A nanobody against FlgN, round by round

A glutamine on one of the helices of FlgN, a protein from Desulfobacteraceae, sits in the middle of the site this nanobody covers. Acidic side chains surround it, with a loop to one side and arginines to the other. Every structure and outcome here is predicted by a structural model, plausible but not verified by measurement.

The target, possibly one domain of the protein: MKKNFKAVEDTLNRLYDIQADHLASFDKQALPDLEQQSAERDIEVSRLIRNVDILVKQQQIETGAETESMVFFLNNRVTKLLEQNRALQVKVHAVRDNIKNRMKQLSKGTSVIGSYRSSATAASKAKVISITN

The starting nanobody: DVQLQESGGGSVQAGGSLTLSCTASGLTSSLYYMGWYRQAPGKERELIATIFKSGYIIYKDSVQGRFIITRDNTGDNTKSTVTLQMNRLKPEDTAVYYCNTWDETTSVRTWGQGTRVTVSS

Predicted structure:
Amino acid sequence: MKKNFKAVEDTLNRLYDIQADHLASFDKQALPDLEQQSAERDIEVSRLIRNVDILVKQQQIETGAETESMVFFLNNRVTKLLEQNRALQVKVHAVRDNIKNRMKQLSKGTSVIGSYRSSATAASKAKVISITN
Amino acid sequence: DVQLQESGGGSVQAGGSLTLSCTASGLTSSLYYMGWYRQAPGKERELIATIFKSGYIIYKDSVQGRFIITRDNTGDNTKSTVTLQMNRLKPEDTAVYYCNTWDETTSVRTWGQGTRVTVSS
């Protein structure tokens, strides 16, 4: 049905726009909200998966050139989303590594006399930030 | 310093409605988005809804169509109020609901104290 294809197209476009905005947020001086960004992407990915499943079930009844055209369209759009996702992974990992290094330097400055347990606590907080990955 | 005041929680029977309110004060004009998380007993805190500065809204699938987030900035530039209208409540919606803000300028998240919502069957 035309409606099922439109739902997939709309979800693909929303996810592409969201991922573009997330990529651009790494060009700012302040750290982006990694946890929120990951939650936003997860919500739209779940919608995409559901809408694609509905579309695929419909197409098991219909075959031919229209199906081939839709597969080509979906493959093209998914490829673009995967390219964005790969770029996002690089950006998120860089932020996470930067935070780890800064926390290690803080522990070094305090651990001339201080405790290594503070480093473990900082690493736990860094993991919370990286959950948005 | 940003401070959040939450209200509107309570107990309701399944199928009922509640409206949560959150007023952020001490804002600068750079505050970009506000949202609601919830945490059920024994579970991790989860995102429910976010309203962006642009007016774009995201809902978790399990609440979409039942919950409505709105923002009112018509007052003082130093305050913003966000509401979460919760309709057709289910026992699964029982949780502590947390308002939060994200300041894009400072990369600081501020959490509300939490408002308990209990939905009985």
């Amino acid at each position: 049905m035309k409606k099922n294809f439109k739902a997939v197209e709309d979800t693909l476009n929303r996810l592409y726009d969201i991922q573009a905005d997330h990529l651009a947020s790494f060009d700012k001086q302040a750290l982006p909200d990694l946890e929120q960004q990951s939650a936003e992407r997860d919500i739209e990915v779940s919608r995409l998966i559901r809408n694609v499943d509905i579309l695929v079930k419909q197409q098991q009844i219909e075959t031919g050139a229209e199906t081939e055209s839709m597969v080509f369209f979906l493959n093209n759009r998914v490829t673009k989303l995967l390219e964005q996702n790969r770029a996002l992974q690089v950006k998120v990992h860089a932020v996470r590594d930067n935070i780890k290094n800064r926390m290690k330097q803080l522990s070094k400055g305090t651990s001339v006399i201080g405790s290594y347990r503070s480093s473990a606590t900082a690493a736990s907080k860094a993991k919370v930030i990286s959950i948005t990955n | 310093d940003v401070q959040l005041q939450e209200s509107g929680g309570g107990s309701v029977q399944a199928g009922g409605s509640l409206t949560l309110s959150c007023t952020a004060s001490g804002l600068t004009s750079s505050l970009y988005y506000m949202g609601w998380y919830r945490q059920a007993p024994g579970k991790e805190r989860e995102l429910i809804a976010t309203i962006f500065k642009s007016g774009y809204i995201i809902y978790k699938d399990s609440v979409q169509g039942r919950f409505i987030i709105t923002r009112d900035n018509t007052g003082d530039n130093t305050k913003s109020t966000v509401t979460l209208q919760m309709n057709r409540l289910k026992p699964e919606d029982t949780a502590v609901y947390y308002c939060n803000t994200w300041d894009e300028t400072t990369s600081v998240r501020t959490w509300g104290q939490g408002t308990r919502v209990t939905v009985s069957s």

Numbering runs sequentially along each chain, not by an antibody scheme. At the start, the binder's Tyr33, Tyr37, Leu47 and Thr50 gather around that glutamine, the target's Gln36. Each round edits the best design so far and is compared with it.

Q: If we put asparagine in place of the binder's Tyr33, in CDR1, is it predicted to hold the target any differently?

A: Yes, it loses hold. The tyrosine rests against the target's Asp33 and Gln36, while the variant has no reliable placement. In this setting, a short amide may be a poor substitute for the ring.

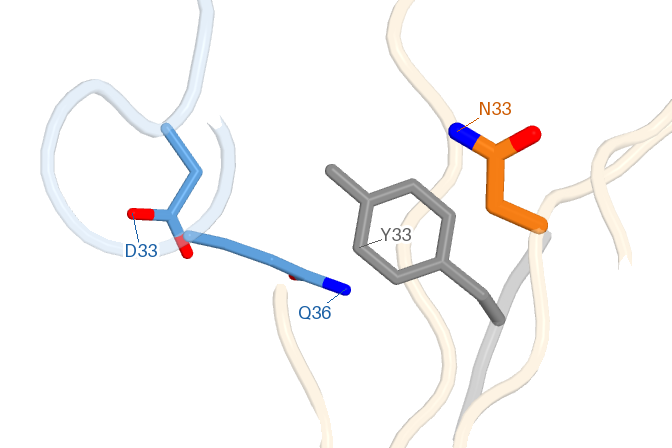
Asparagine in place of Tyr33 near the target's Asp33 and Gln36, with the old side chain gray, the new one orange and target residues blue. Dashes in these pictures mark polar contacts in a single prediction; the text goes by what most predictions agree on, which may be fewer bonds.

Q: What happens to predicted binding with tyrosine in place of Ser107 and glutamine in place of Arg109, both in CDR3?

A: It goes down. The serine hydrogen-bonds to the backbone of the target's Leu31, and the arginine forms a salt bridge with the target's Asp33. The variant cannot be docked with confidence. Added bulk or lost charge could be responsible.

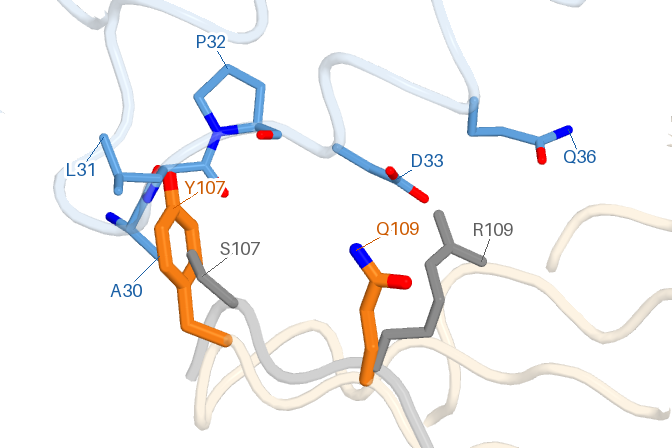
Tyrosine in place of Ser107 and glutamine in place of Arg109, laid onto the earlier pose beside the target's Ala30 through Asp33 and Gln36.

Q: Is aspartate in place of the binder's Tyr33 predicted to strengthen or weaken binding?

A: Weaken it. The ring's packing gives way to an uncertain pose. A negative charge near the target's Asp33 is probably unwelcome, though neutral asparagine also fares poorly, so charge may be only part of it.

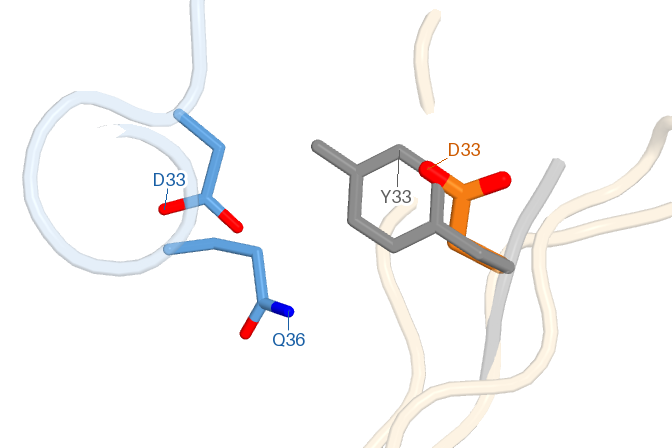
Aspartate in place of Tyr33, laid onto the earlier pose near the target's Asp33 and Gln36.

Q: Does valine in place of Ser107 make a better binder in the model?

A: No, a worse one, again without a dependable pose. Valine is branched and lacks a hydroxyl, which suggests that a small polar side chain fits better against the target's Leu31.

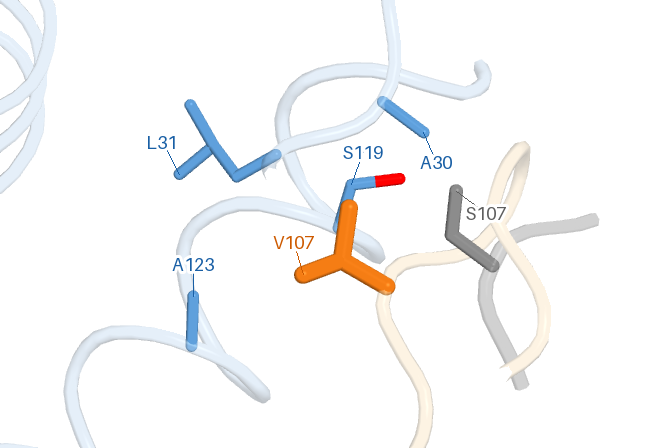
Valine in place of Ser107, with the target's Ala30, Leu31, Ser119 and Ala123.

Q: Is asparagine in place of Thr50, in CDR2, a predicted downgrade?

A: Yes, a downgrade. The threonine both touches and hydrogen-bonds to the target's Gln36, whereas the variant finds no convincing position. Asparagine can make hydrogen bonds too, so its length and shape may be the problem. The starting design still stands.

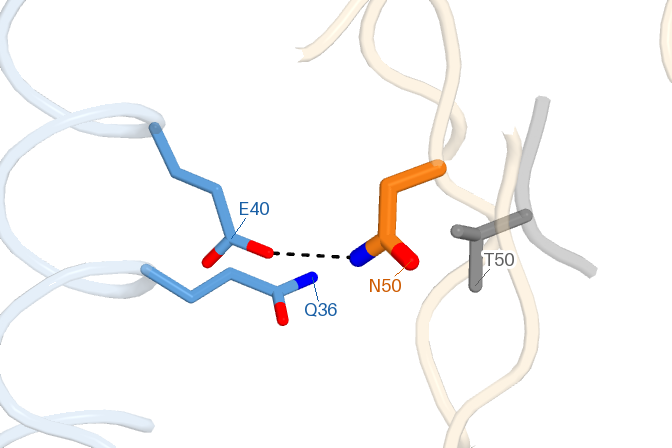
Asparagine in place of Thr50, near the target's Gln36 and Glu40.

Q: With lysine in place of Phe52, in CDR2, does the modelled hold change?

A: Yes, it holds on better. Phenylalanine merely lies against the target's Glu40, while lysine forms salt bridges with both Glu40 and Asp21. A positive charge seems to suit this acidic patch. The binder's Tyr56 also settles on the target's Ile18, though its Trp102 leaves the target's Pro32. The edit is kept.

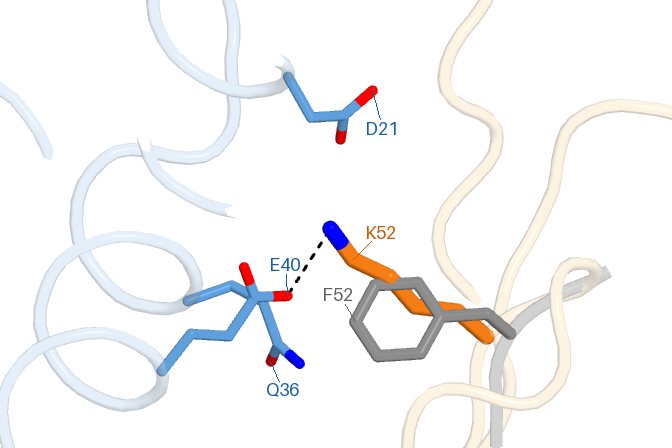
Lysine in place of Phe52, among the target's Asp21, Gln36 and Glu40.

Q: What is expected of binding with leucine in place of Tyr59, in CDR2?

A: It likely goes up. In the best design so far, the tyrosine only grazes the target's Ile43. With leucine, the backbone hydrogen-bonds to the target's Arg47, as it does in the starting design. The side chain may therefore help indirectly, by positioning the main chain. Leucine carries forward.

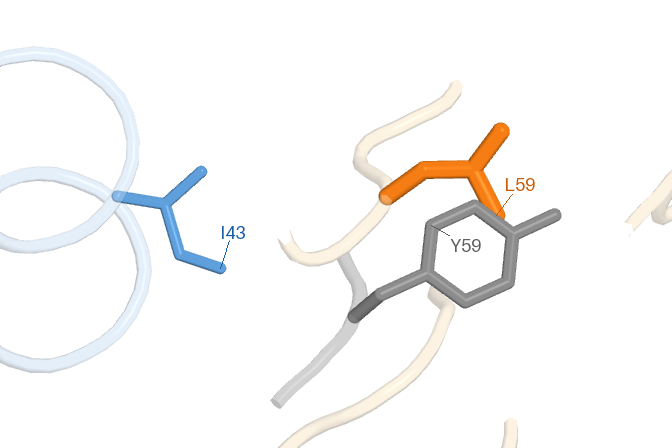
Leucine in place of Tyr59, near the target's Ile43.

Q: Are phenylalanine in place of Trp102 and lysine in place of Arg109, both in CDR3, predicted to strengthen or weaken binding?

A: Strengthen it. Tryptophan touches the target's Asp33, while the smaller ring reaches Pro32 as well. Lysine preserves the salt bridge to that aspartate and also lies against it. Elsewhere, the binder's Tyr32 gains a hydrogen bond to the target's Asp21, and its Leu47 leaves the target's Gln36. CDR3 may fit more snugly, but neither edit can be credited alone. Both are kept.

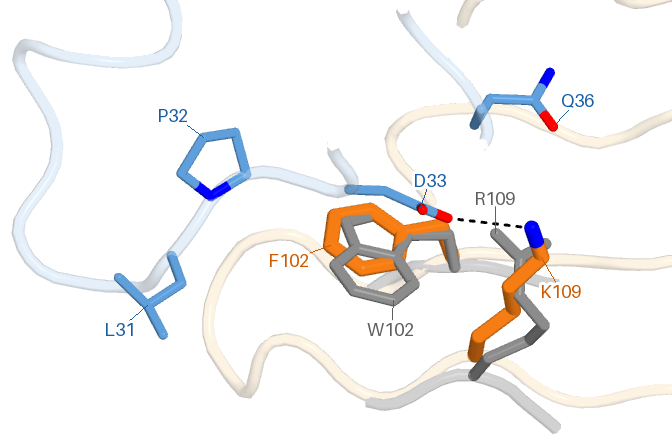
Phenylalanine in place of Trp102 and lysine in place of Arg109, with the target's Leu31, Pro32, Asp33 and Gln36.

Q: Does valine in place of Tyr56, in CDR2, improve the binder computationally?

A: No, it is about the same. Tyrosine hydrogen-bonds to the backbone of the target's Arg14 and leans on Ile18, which valine only brushes. Meanwhile, the binder's Tyr32 engages the target's Asp21 more closely. The lost contacts appear dispensable or compensated. The edit is not adopted.

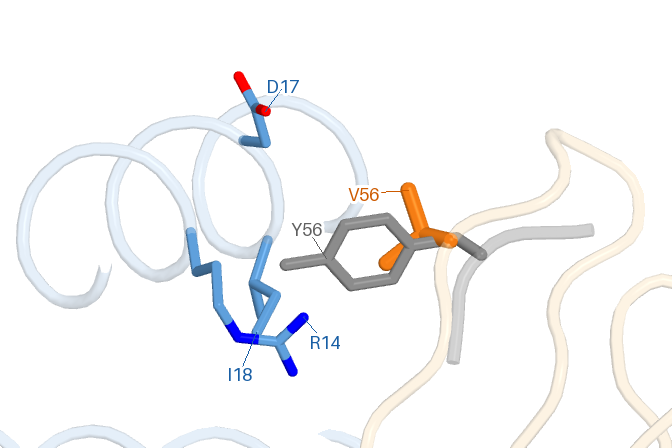
Valine in place of Tyr56, near the target's Arg14, Asp17 and Ile18.

Q: Should phenylalanine in place of Ile57, in CDR2, count as a predicted downgrade?

A: Yes, a large one. The backbone hydrogen bond to the target's Arg14 disappears, and phenylalanine finds no lasting partner. The binder's Thr50 switches from the target's Gln36 to Glu40, its Lys52 loses Glu40, and its Tyr32 loses Asp21. Such scattered changes suggest that the bulky ring unsettles CDR2.

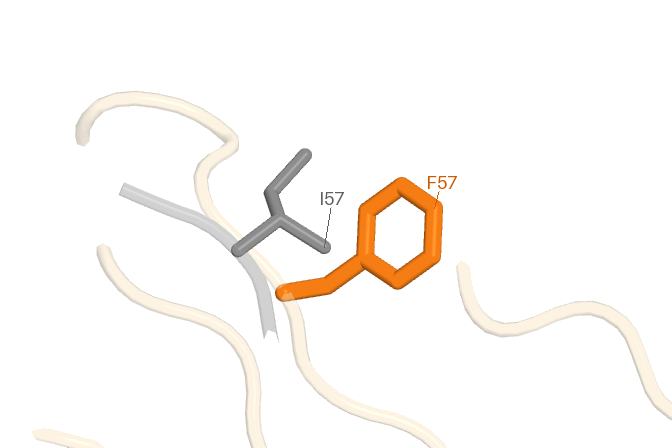
Phenylalanine in place of Ile57, with no target residue close enough to be drawn.

Q: If we swap in asparagine in place of Lys52 and isoleucine in place of Leu59, is the predicted hold any different?

A: Yes, it loses hold. Isoleucine retains the backbone bond to the target's Arg47, but short, neutral asparagine gives up the salt bridges to Asp21 and Glu40. The binder's Tyr32 and Tyr56 lose their hydrogen bonds too. The missing charge is the likelier cause, although the edits are not tested separately.

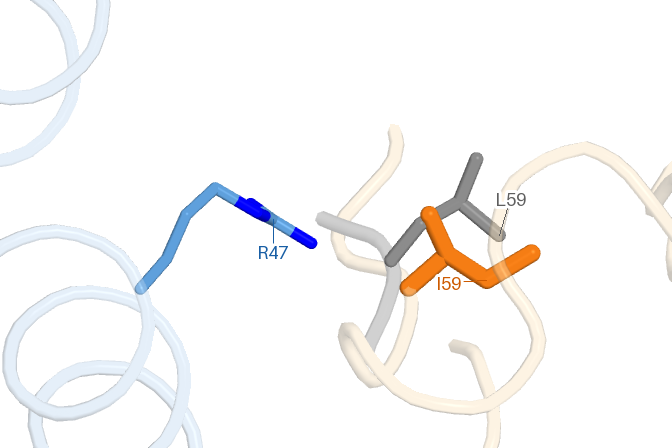
Isoleucine in place of Leu59, near the target's Arg47.

Q: What happens to computed binding with aspartate in place of Tyr32 and glycine in place of Tyr33, in CDR1?

A: It likely stays put. Neither new residue keeps a stable contact, so the tyrosines' hydrogen bonds to the target's Asp21, Asp33 and Gln36 vanish, as does the bridge from the binder's Lys52 to Asp21. However, the binder's Tyr37, Leu47 and Lys109 close in on Gln36, perhaps compensating. Tyr33 thus seems not to be essential at this stage. Neither edit is kept.

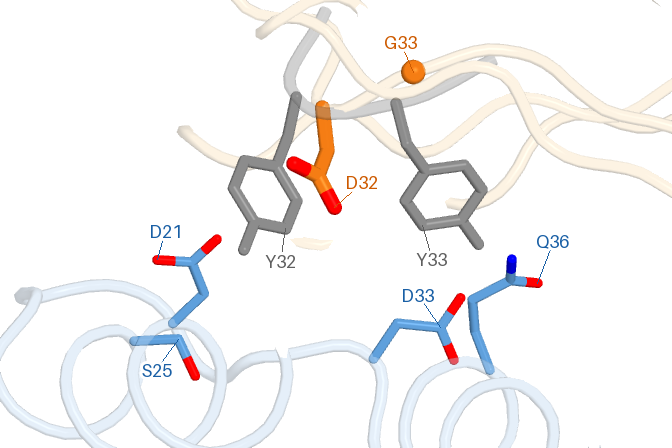
Aspartate in place of Tyr32 and glycine in place of Tyr33, with the target's Asp21, Ser25, Asp33 and Gln36.

Q: Would tyrosine in place of Ile58, in CDR2, and asparagine in place of Ser107 be expected to strengthen or weaken binding?

A: Weaken it greatly. Tyrosine stays on the target's Glu40 and Ile43 but trades Ile18 for Ala39. Asparagine bonds to the target's backbone at Ala30 as well as Leu31. Despite further new contacts, including one to the target's Glu44, the binder's Tyr37 loses Gln36, its Leu47 loses Ala39, and its Tyr32 loses Asp21. The larger side chains may shift the binder off its central contacts. Both are dropped.

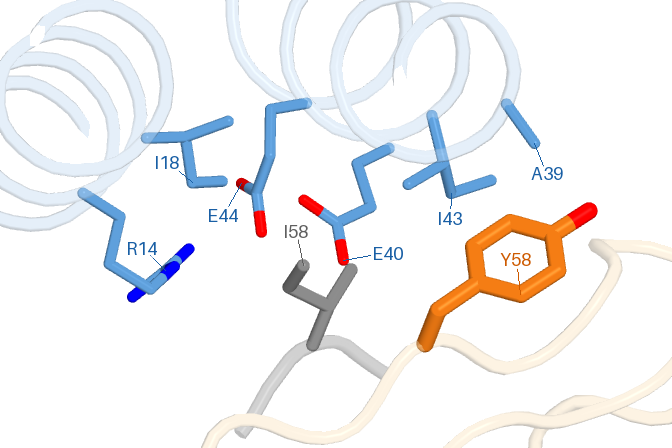
Tyrosine in place of Ile58, with the target's Arg14, Ile18, Ala39, Glu40, Ile43 and Glu44.

Q: Do lysine in place of Tyr32 and serine in place of Tyr56 make a better predicted binder?

A: Yes, they do. Lysine turns a hydrogen bond with the target's Asp21 into a salt bridge, despite the like charge of the target's Lys28 nearby. Serine gives up the target's Arg14 and Ile18. The binder's Ile57 also releases Arg14, while its Leu47 returns to Gln36. The charge pairing plausibly helps, though it is not isolated. Both edits carry forward.

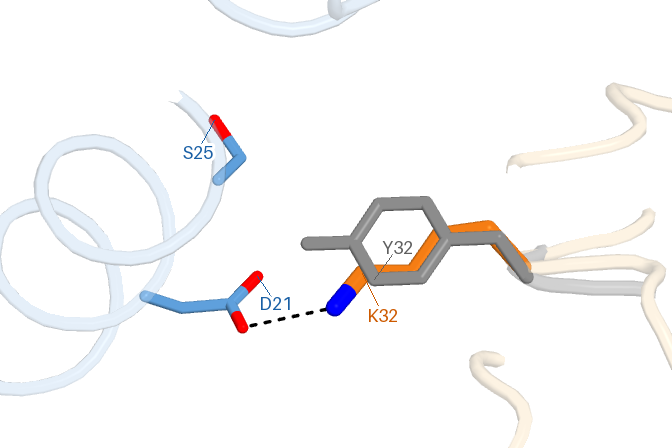
Lysine in place of Tyr32, near the target's Asp21 and Ser25.

Q: Are phenylalanine in place of Thr105 and histidine in place of Lys109, both in CDR3, a downgrade in the predictions?

A: Yes, a steep one. Threonine just skims the target's Ala30, lysine pairs with its Asp33, and the variant has no trustworthy pose. Mostly neutral histidine would likely lose that salt bridge, but the new phenylalanine may also interfere. The edits are discarded.

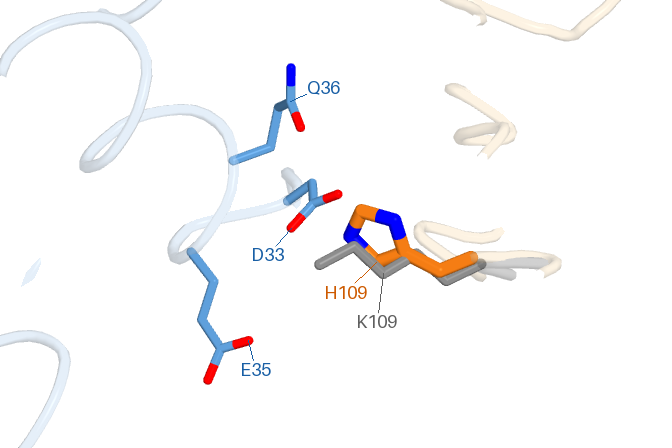
Histidine in place of Lys109, laid onto the earlier pose near the target's Asp33, Glu35 and Gln36.

The best design overall comes from round fourteen and carries Lys32, Lys52, Ser56, Leu59, Phe102 and Lys109. It is predicted to bind far better than the start, with a confidently modelled interface.

Its sequence: DVQLQESGGGSVQAGGSLTLSCTASGLTSSLKYMGWYRQAPGKERELIATIKKSGSIILKDSVQGRFIITRDNTGDNTKSTVTLQMNRLKPEDTAVYYCNTFDETTSVKTWGQGTRVTVSS

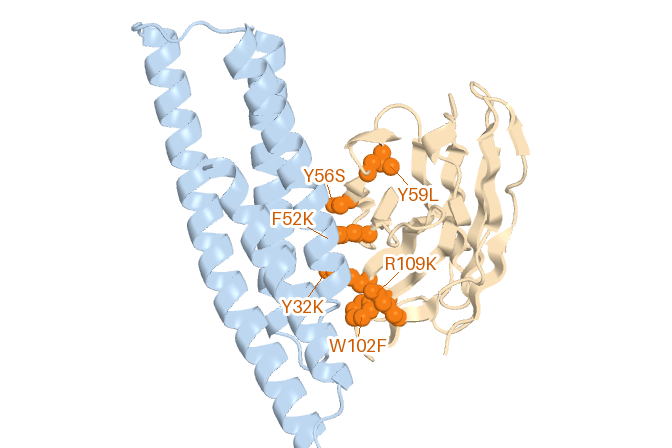
The final complex, with the target pale blue, the binder pale orange and side chains that differ from the start as orange spheres.

The predictions favor positive charge facing this target's acids: the binder's Lys52 between Asp21 and Glu40, Lys32 at Asp21, and Lys109 at Asp33. At the edges the charges reverse, with the binder's Asp61 meeting Arg47 and Arg50, and its Glu104 meeting Lys28.

In the center, they favor retaining the binder's Tyr37 and Thr50 as hydrogen-bond partners for Gln36, with Leu47 and Ile58 giving moderately sized nonpolar cover around the target's Ile43. The binder's Leu59 backbone and Gln64 hold the target's Arg47, while its Phe102 and small, polar Ser107 fit the target's loop from Leu31 to Asp33. Binder position 56 tolerates smaller residues.

The predictions disfavor asparagine at binder position 50, asparagine or aspartate at 33, valine at 107 and phenylalanine at 57. On the less direct evidence of paired edits, they also argue against losing the charge at 52 or 109 and adding bulk at 58, 105 or 107.